A phenylalanine near the C-terminal end of the target sits in a nest of leucine and alanine side chains, supplied by both helices of a small binder. The target is a YacP-like NYN domain protein from Chlamydiota (the sequence may be just one domain of it), and its partner is a 77-residue minibinder.

The target sequence: MRYFVDGYNLLFHLTKKRNPLRQYRHELITYFANSISSFLDIVLVFDGSDPHEKHSTKHHIDQVEIIYTPMCMTADFYIFEEIQLHKNPAHTTVVSNDQELIIRCRALGAKTLSLTDFLSYIAKKNAKKKRSIVTPAQETSQEIFRLLKIFEDKLKEP

The starting design: SRRSRRRREGETEEEFRRRRRRRRALRVALRILREGIRSAQEYADANPDADPEEVAVVVAFRLKRAINSAQAYLANN

Structure prediction before any mutation:
């Protein structure tokens, strides 16, 4: 199963921030590469902003494929065309909250998931593959509170 | 702290300014961390019926982002 994910749509869902989304691309790619890429075929698609780039560019970090589209092409358009040209669209899944994209891709025979359902699926897959006493959210919470205390203590020093 | 606002005996002007800049940077870094915690809590509160595992992924991501941002700020200031 090949999962096509609108990268900025997912980043907005994860961050609720539109403006600095480019600066969080690396964090998103690292998240997939470190936690789930070994058992899912994921394509993260980002709208490009380089006016000199005429074609989509393809990169890989582990099993995660990263696509940057040219400025004239949206991530939605790229995903739709990739599915339209696919030999077996039933082996593709579009991950998006955009209902127009979902409807169009489903008409081509692709499977579809909301961002919420996709994140839930990933979290369940990670739980089955990794035995851990402490969840990733608990680990990150412990880290942030440790840093808070360190910084607060440093501000109390003369 | 009031103590940090005054130049100390034996402290050069450059040492004083550096100490004040570092303390200011620490205050900004703390603000970044606290905003990240608030943002993660707001997501959880706004989505009480969401799948707990999805909420955990979003919370972990927002907290990790805040950590990375605060540390990057301190490294550059």
């Amino acid at each position: 199963m090949r999962y096509f994910v609108d990268g900025y749509n997912l980043l907005f869902h994860l961050t609720k921030k539109r403006n600095p989304l480019r600066q969080y691309r690396h964090e998103l790619i690292t998240y997939f590469a470190n936690s789930i890429s070994s058992f899912l075929d994921i394509v993260l698609v980002f709208d490009g902003s380089d006016p000199h780039e005429k074609h989509s560019t393809k990169h890989h970090i582990d099993q995660v494929e990263i696509i940057y589209t040219p400025m004239c092409m949206t991530a939605d358009f790229y995903i739709f065309e990739e599915i339209q040209l696919h030999k077996n669209p039933a082996h593709t899944t579009v991950v998006s909250n955009d209902q127009e994209l979902i409807i169009r891709c489903r008409a081509l025979g692709a499977k579809t998931l909301s961002l919420t359902d996709f994140l839930s699926y990933i979290a369940k897959k990670n739980a089955k593959k990794k035995r851990s006493i402490v969840t990733p959210a608990q680990e990150t919470s412990q880290e942030i509170f440790r840093l808070l205390k360190i910084f607060e203590d440093k501000l109390k020093e003369p | 702290s009031r103590r940090s606002r005054r130049r100390r005996e034996g402290e050069t002007e450059e040492e004083f300014r550096r100490r004040r800049r570092r303390r200011r940077a620490l205050r900004v870094a703390l603000r970044i961390l606290r905003e990240g915690i608030r943002s993660a809590q707001e997501y959880a509160d706004a989505n009480p019926d969401a799948d707990p595992e999805e909420v955990a992924v979003v919370v972990a991501f927002r907290l990790k982002r805040a950590i990375n941002s605060a540390q990057a700020y301190l490294a550059n200031n």

That phenylalanine is the target's F151. The binder's first helix lies along the helix that carries it, while the second also reaches the target's N-terminal region around L14 and E27. All structures and outcomes here are computed, not measured, and real binding may differ. Every replacement is in the binder, and each variant is built from, and compared with, the best design so far.

Would R34L compromise the binder's hold on the target? Yes, the predicted hold weakens. On the first helix, R34 forms a salt bridge with the target's E152. Leucine rests against the target's L148 instead, and the binder's I37 loses touch with the target's F145. The new hydrophobic contact apparently does not pay for the lost charge pair.

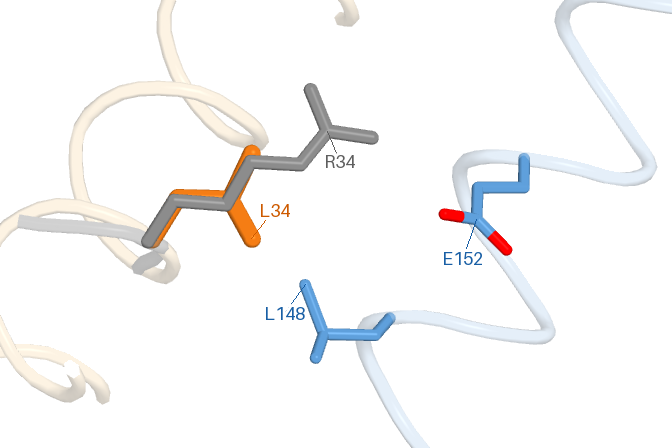
R34L beside the target's L148 and E152, with the old side chain in gray, the new one in orange and target residues in blue. The close-ups each come from a single predicted structure, whose polar contacts are dashed; only those that persist from model to model count as bonds in the text.

Is E35Y bad news for binding? Yes, binding is predicted to suffer. E35, also on the first helix, has no lasting contact with the target, yet with tyrosine there the binder cannot be placed with confidence. The contacts do not explain why.

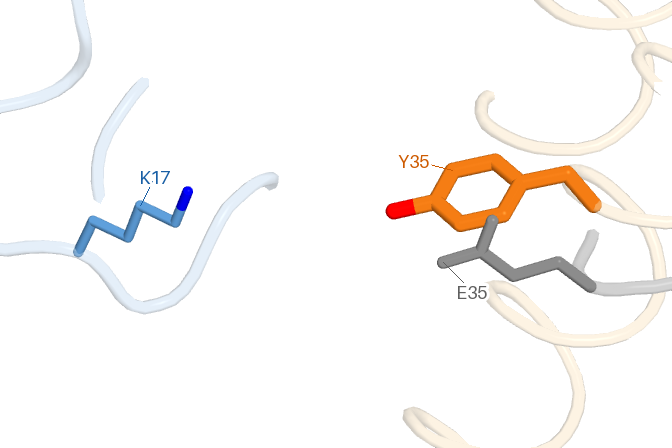
E35Y, shown with the target's K17.

Does I37V impair binding? No, predicted binding is left about intact. On the first helix, I37 lies against the target's I144, F145 and L148, whereas valine, a carbon shorter, reaches only I144. The extra reach seems dispensable, but trimming it gains nothing, so isoleucine stays.

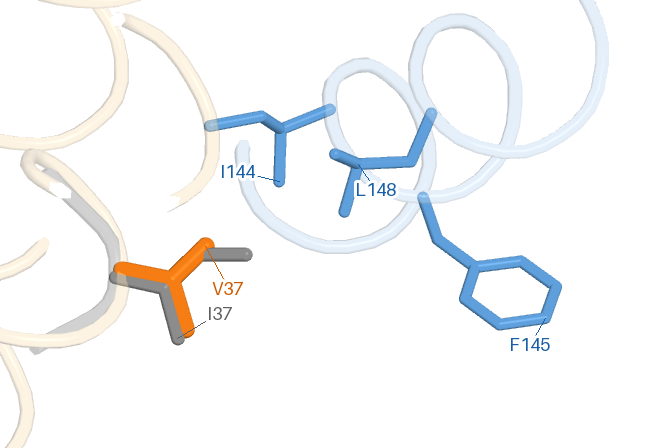
I37V beside the target's I144, F145 and L148.

Is binding enhanced by F61L? No, it is expected to diminish. From the second helix, F61 sets its ring among the target's L14, T15, E27 and L28. With leucine, the binder's position becomes uncertain. Both side chains are hydrophobic, so the size and flat face of the ring may be what this patch needs.

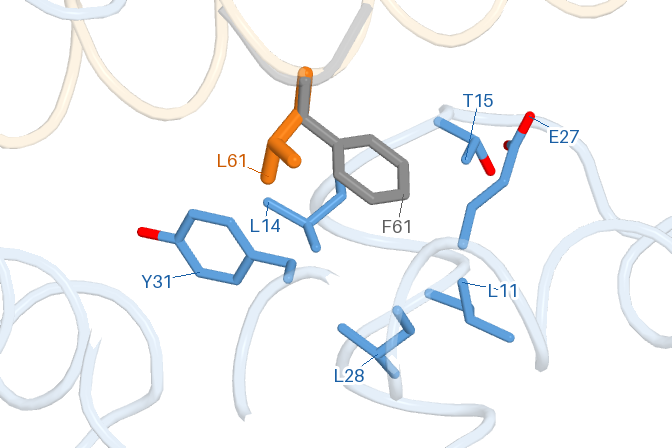
F61L laid onto the earlier design's pose, among the target's L11, L14, T15, E27, L28 and Y31.

Is the interaction likely to be reinforced by R62I/R65V? No, the prediction is that it is undermined. These second-helix arginines look awkward, with R62 close to the target's positively charged K16 and R65 close to its K17. But they also donate hydrogen bonds to the target's backbone, at L14 and T15 respectively.

Isoleucine keeps a contact with the target's L14, and valine with its Y24 and E27, but neither side chain can form a hydrogen bond, and the binder shifts. Losing those bonds may outweigh any relief from charge repulsion, though the effects of the two replacements cannot be separated.

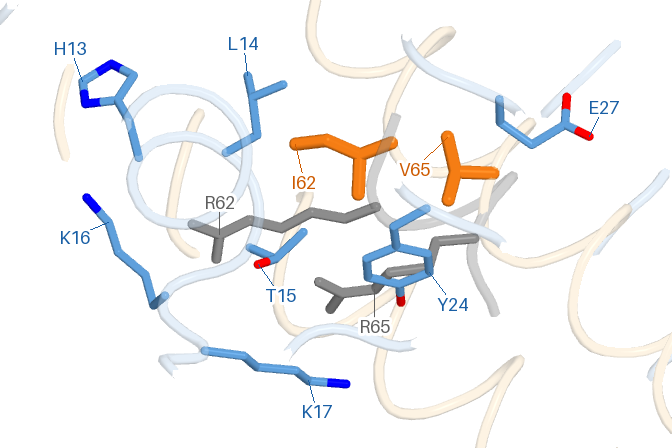
R62I/R65V beside the target's H13 to K17, Y24 and E27.

Would R31D/L63I loosen the binder's grip? Yes, the modelled grip is weaker. The binder's R31, on the first helix, has no regular partner in the target, while L63, on the second, leans on the target's T140 and S141. The variant has no reliably predicted arrangement. Reversing a charge could be responsible, as could branching a side chain close to the helix backbone, but neither is tested alone.

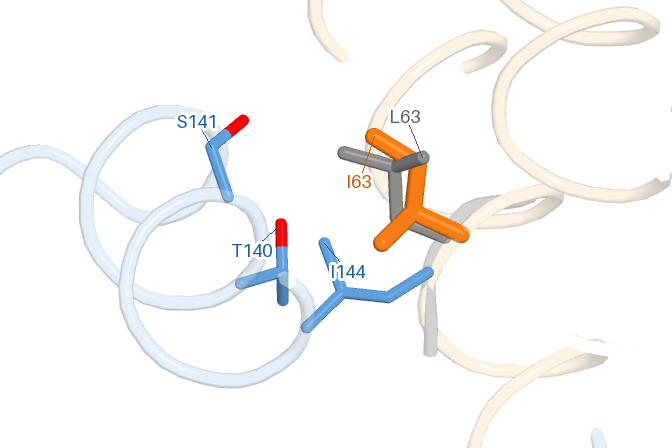
L63I beside the target's T140, S141 and I144.

Is E53Q bad news for the binder? It is neither good nor bad in the prediction. Early in the second helix, E53 rests against the target's K124, and glutamine, similar in shape but neutral, does the same. The negative charge seems to add little, and the replacement is not kept.

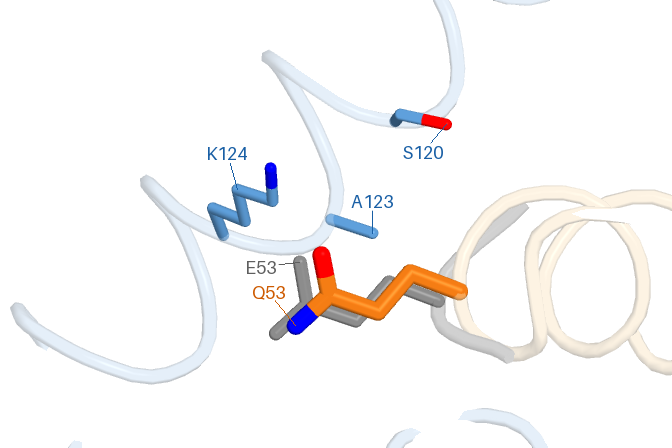
E53Q beside the target's S120, A123 and K124.

Does F61I/L63A impair binding to the target? Yes, computed binding is severely impaired. The second helix gives up both the ring that meets the target's L14 and L28 and the leucine that meets its T140 and S141, and no trustworthy placement remains. Shrinking both side chains probably leaves too little to fill the interface. That fits the F61L result, although each replacement's share is unknown.

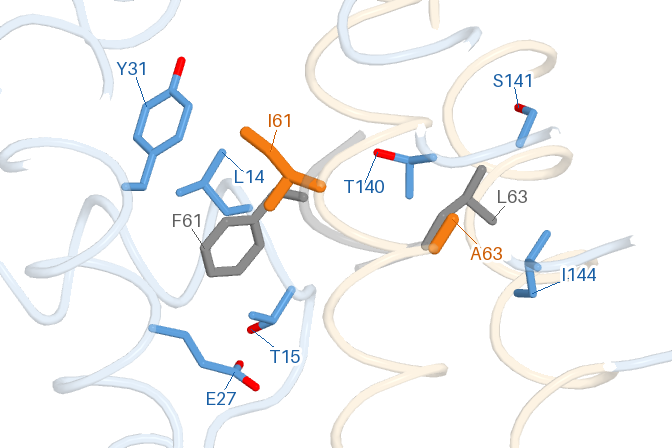
F61I/L63A laid onto the earlier design's pose, with the target's L14, T15, E27, Y31, T140, S141 and I144.

Is binding enhanced by the L63F variant? No, predicted binding is diminished. Phenylalanine keeps the leucine's contacts with the target's T140 and S141 and adds I144. Nearby, however, the binder's F61 parts from the target's L14, and the binder's R65 stops packing against the target's T15. The larger ring may gain its local contact by unsettling its neighbours.

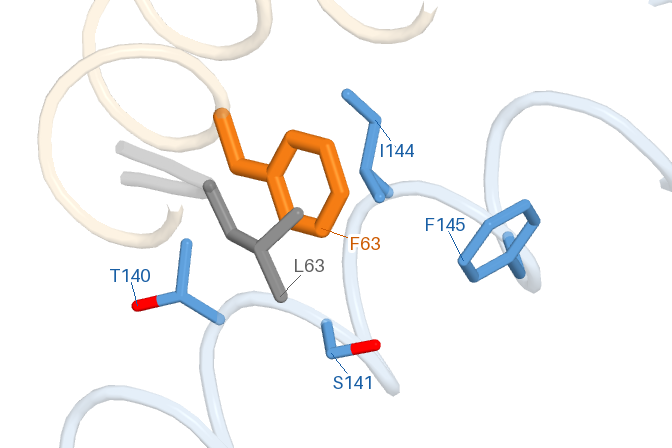
L63F beside the target's T140, S141, I144 and F145.

Is A60D likely to reinforce the interaction? Yes, and the predicted gain is large. On the second helix, A60 touches only the target's A137. Aspartate keeps that contact, lies against the target's Y31 and P136 too, and forms hydrogen bonds with its Y31 and T140. The binder's K64 also settles against Y31 and T140.

Tyrosine and threonine both carry hydroxyl groups, which are natural partners for a carboxylate. The gain plausibly comes from one short side chain linking parts of the target that are far apart in sequence. The A60D variant takes over from the starting design as the best design so far.

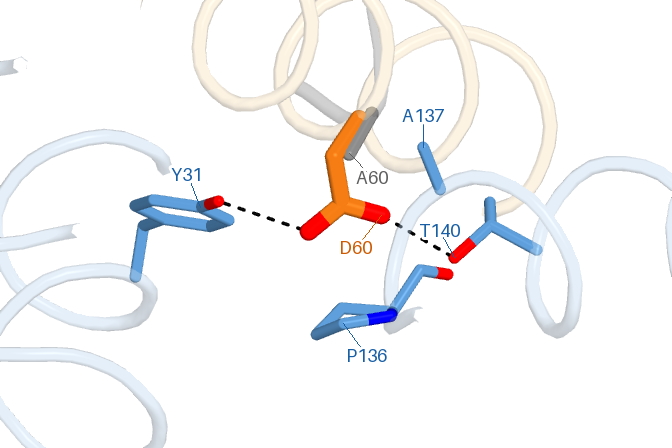
A60D among the target's Y31, P136, A137 and T140.

Would A29G/L74I compromise the hold on the target? Probably not, as the computed hold stays about the same. A29 on the first helix and L74 on the second both touch the target's F151. Glycine only grazes the ring, isoleucine maintains its contact, and elsewhere the binder's E53 gains a salt bridge with the target's K124. The packing around F151 seems to have some slack, but neither replacement is carried forward.

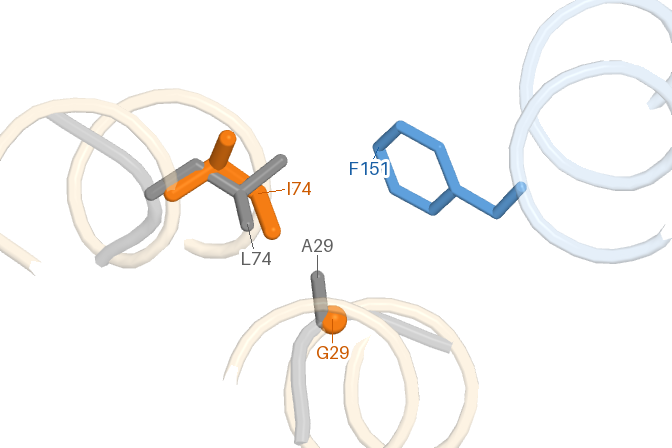
A29G/L74I around the target's F151.

Does L26Y spell bad news for binding? No, nor good news, since the prediction hardly moves. On the first helix, tyrosine covers the same target residues as leucine: F151, K154 and L155. Elsewhere, the binder's L63 picks up the target's I144, while the binder's I37 lets go of the target's F145. Either bulky side chain appears to serve, and the variant is set aside.

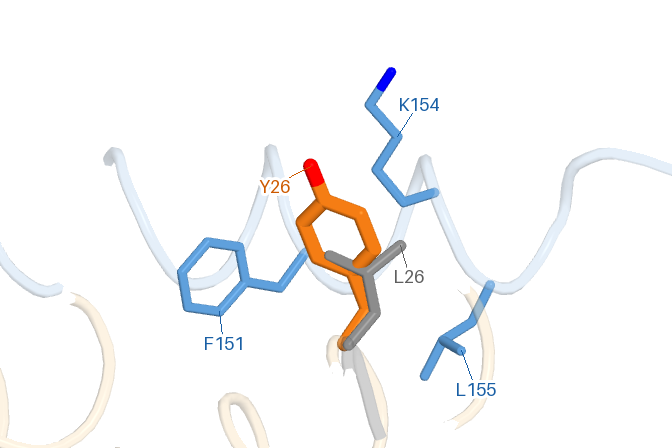
L26Y beside the target's F151, K154 and L155.

Does S4A impair binding? No, binding is expected to be much as before. Position 4 lies in the binder's N-terminal loop, where neither serine nor alanine makes sustained contact with the target. That is presumably why the hydroxyl goes unmissed. Serine stays.

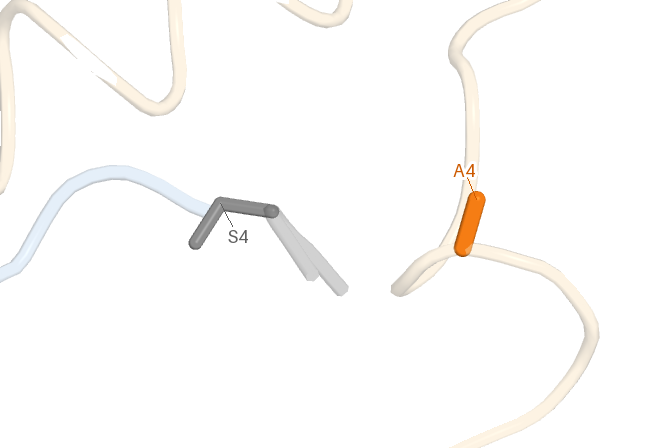
S4A, with the old binder laid onto the new pose and no target residue near enough to draw.

Is binding to the target enhanced by E54I? No, it drops sharply in the prediction. On the second helix, E54 forms a hydrogen bond with the target's H13 and lies against its T116 and L119. Isoleucine exchanges all of this for a contact with the target's L14.

The losses spread to other binder residues: D51 loses its hydrogen bond to the target's S120, E53 leaves the target's K124, and F61 leaves the target's L14. This suggests that the glutamate helps position that whole end of the helix.

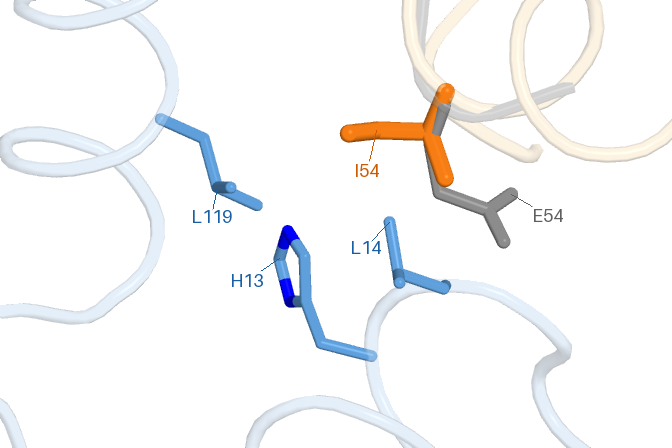
E54I, with the old binder laid onto the new pose, beside the target's H13, L14 and L119.

Is the interaction reinforced by D60E? No, it is predicted to stay roughly as it is. Glutamate keeps the hydrogen bond to the target's Y31 and the packing against its Y31, P136 and A137. The bond to the target's T140 disappears, as does the contact between the binder's K64 and Y31. A carboxylate that reaches the tyrosine may therefore be the main requirement. Aspartate is retained.

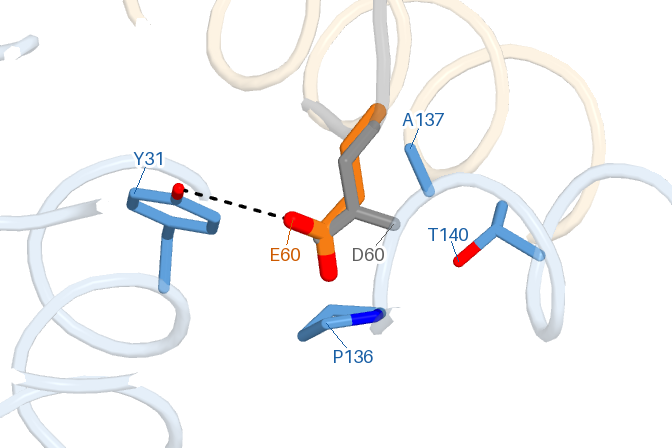
D60E among the target's Y31, P136, A137 and T140.

Would D60L compromise the binder's hold? Yes, the modelled hold is far weaker. Leucine is close to aspartate in shape but cannot form hydrogen bonds with the target's Y31 or T140, and the prediction no longer settles on where the binder sits. Taken with the alanine and glutamate results, this points to polar chemistry, more than simple space filling, as what position 60 needs.

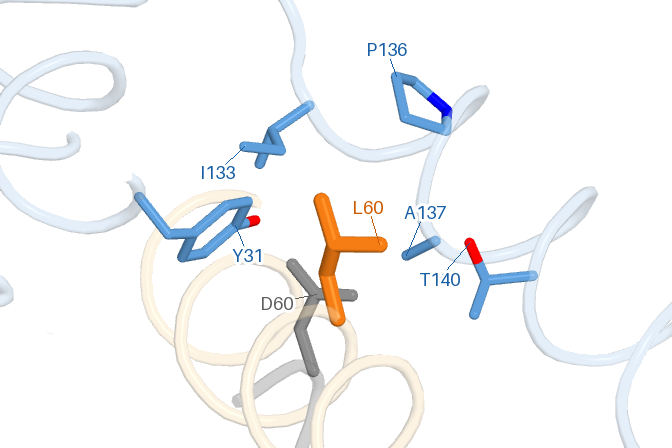
D60L among the target's Y31, I133, P136, A137 and T140.

Is R23M bad news for the interaction? No, it is computed to make little difference either way. On the first helix, R23 lies against the target's L155 and donates a hydrogen bond to its backbone. Methionine keeps only the packing, and the binder's L30 now reaches L155 too. The bond may be worth little, or the added packing may offset its loss. Arginine remains.

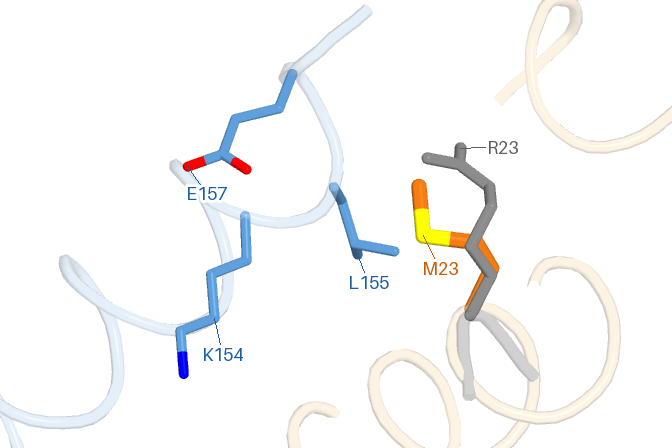
R23M beside the target's K154, L155 and E157.

Does L26Y/E53G impair binding? No, it improves predicted binding. Tyrosine again takes over the leucine's contacts with the target's F151, K154 and L155. Glycine gives up the glutamate's contact with the target's K124 and just brushes its L119, S120 and A123.

Since L26Y alone changes little, the gain probably comes from E53G or from the combination, though E53G is not tested by itself. Removing only the charge, in E53Q, makes little difference, so shedding the long side chain may be what lets the second helix sit more comfortably. Both replacements join A60D in the best design so far.

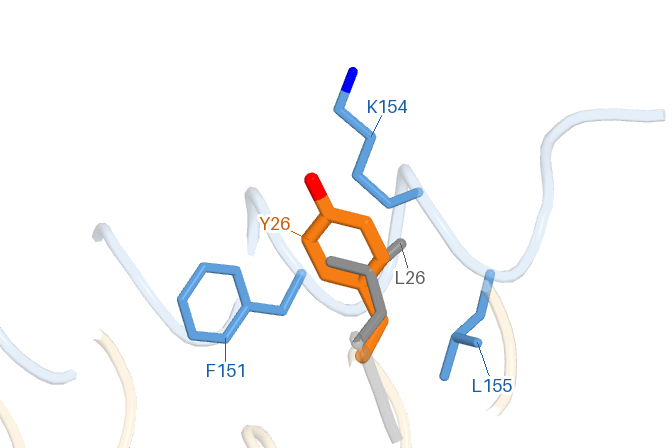
L26Y, shown with the target's F151, K154 and L155.

Is binding enhanced by R65A? Yes, it is predicted to be enhanced, and the replacement is kept. In the best design so far, R65 rests on the target's Y24 and E27 but no longer has its original backbone hydrogen bond. Alanine still touches E27, while the binder's R62 gains a contact with the target's T15 and the binder's N68 gains a hydrogen bond to E27.

A small side chain that favors a helix may give its neighbours room to engage. The earlier loss with R62I/R65V does not contradict this, since that variant uses a branched valine, also removes R62, and is built on the starting design.

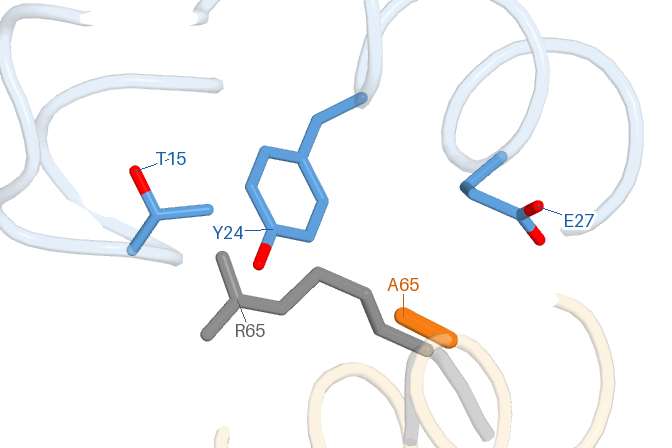
R65A beside the target's T15, Y24 and E27.

The best design overall is L26Y/E53G/A60D/R65A. It is predicted to bind far better than the starting design, and its interface is modelled with confidence.

The final sequence: SRRSRRRREGETEEEFRRRRRRRRAYRVALRILREGIRSAQEYADANPDADPGEVAVVVDFRLKAAINSAQAYLANN

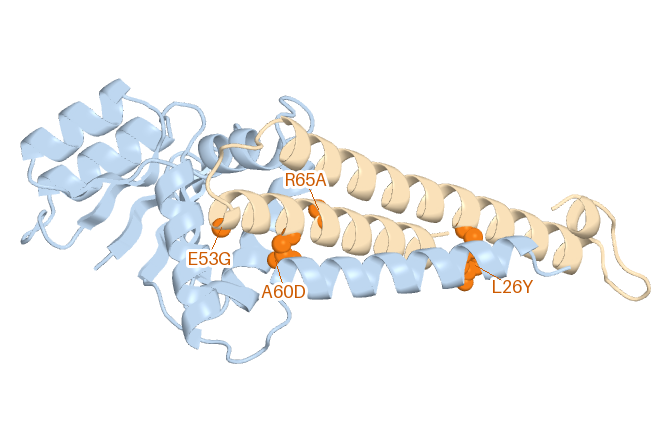
The whole final complex, with the target in pale blue, the binder in pale orange and the side chains that differ from the start as orange spheres.

So what does this target want from a binder? Along the second helix, the predictions favor well-placed carboxylates: aspartate or glutamate at position 60, facing the target's Y31, and glutamate at 54, facing its H13. Beside them, they favor phenylalanine at 61 and leucine at 63. Small residues suit the flanks, with alanine at 65 and, at least alongside Y26, glycine at 53.

Along the first helix, the predictions favor arginine at 34 to pair with the target's E152. Binder positions 26, 30, 33 and 37 provide a hydrophobic face for the target's I144, L148, F151 and L155. This face allows some freedom, accepting leucine or tyrosine at 26 and isoleucine or valine at 37.

The predictions argue most strongly against hydrophobic replacements at binder positions 54 and 60, and against shrinking 61 and 63 together. They also discourage phenylalanine at 63 and trading both R62 and R65 for branched hydrophobic residues. Even a position with no lasting target contact, such as the binder's E35, is not necessarily free to change.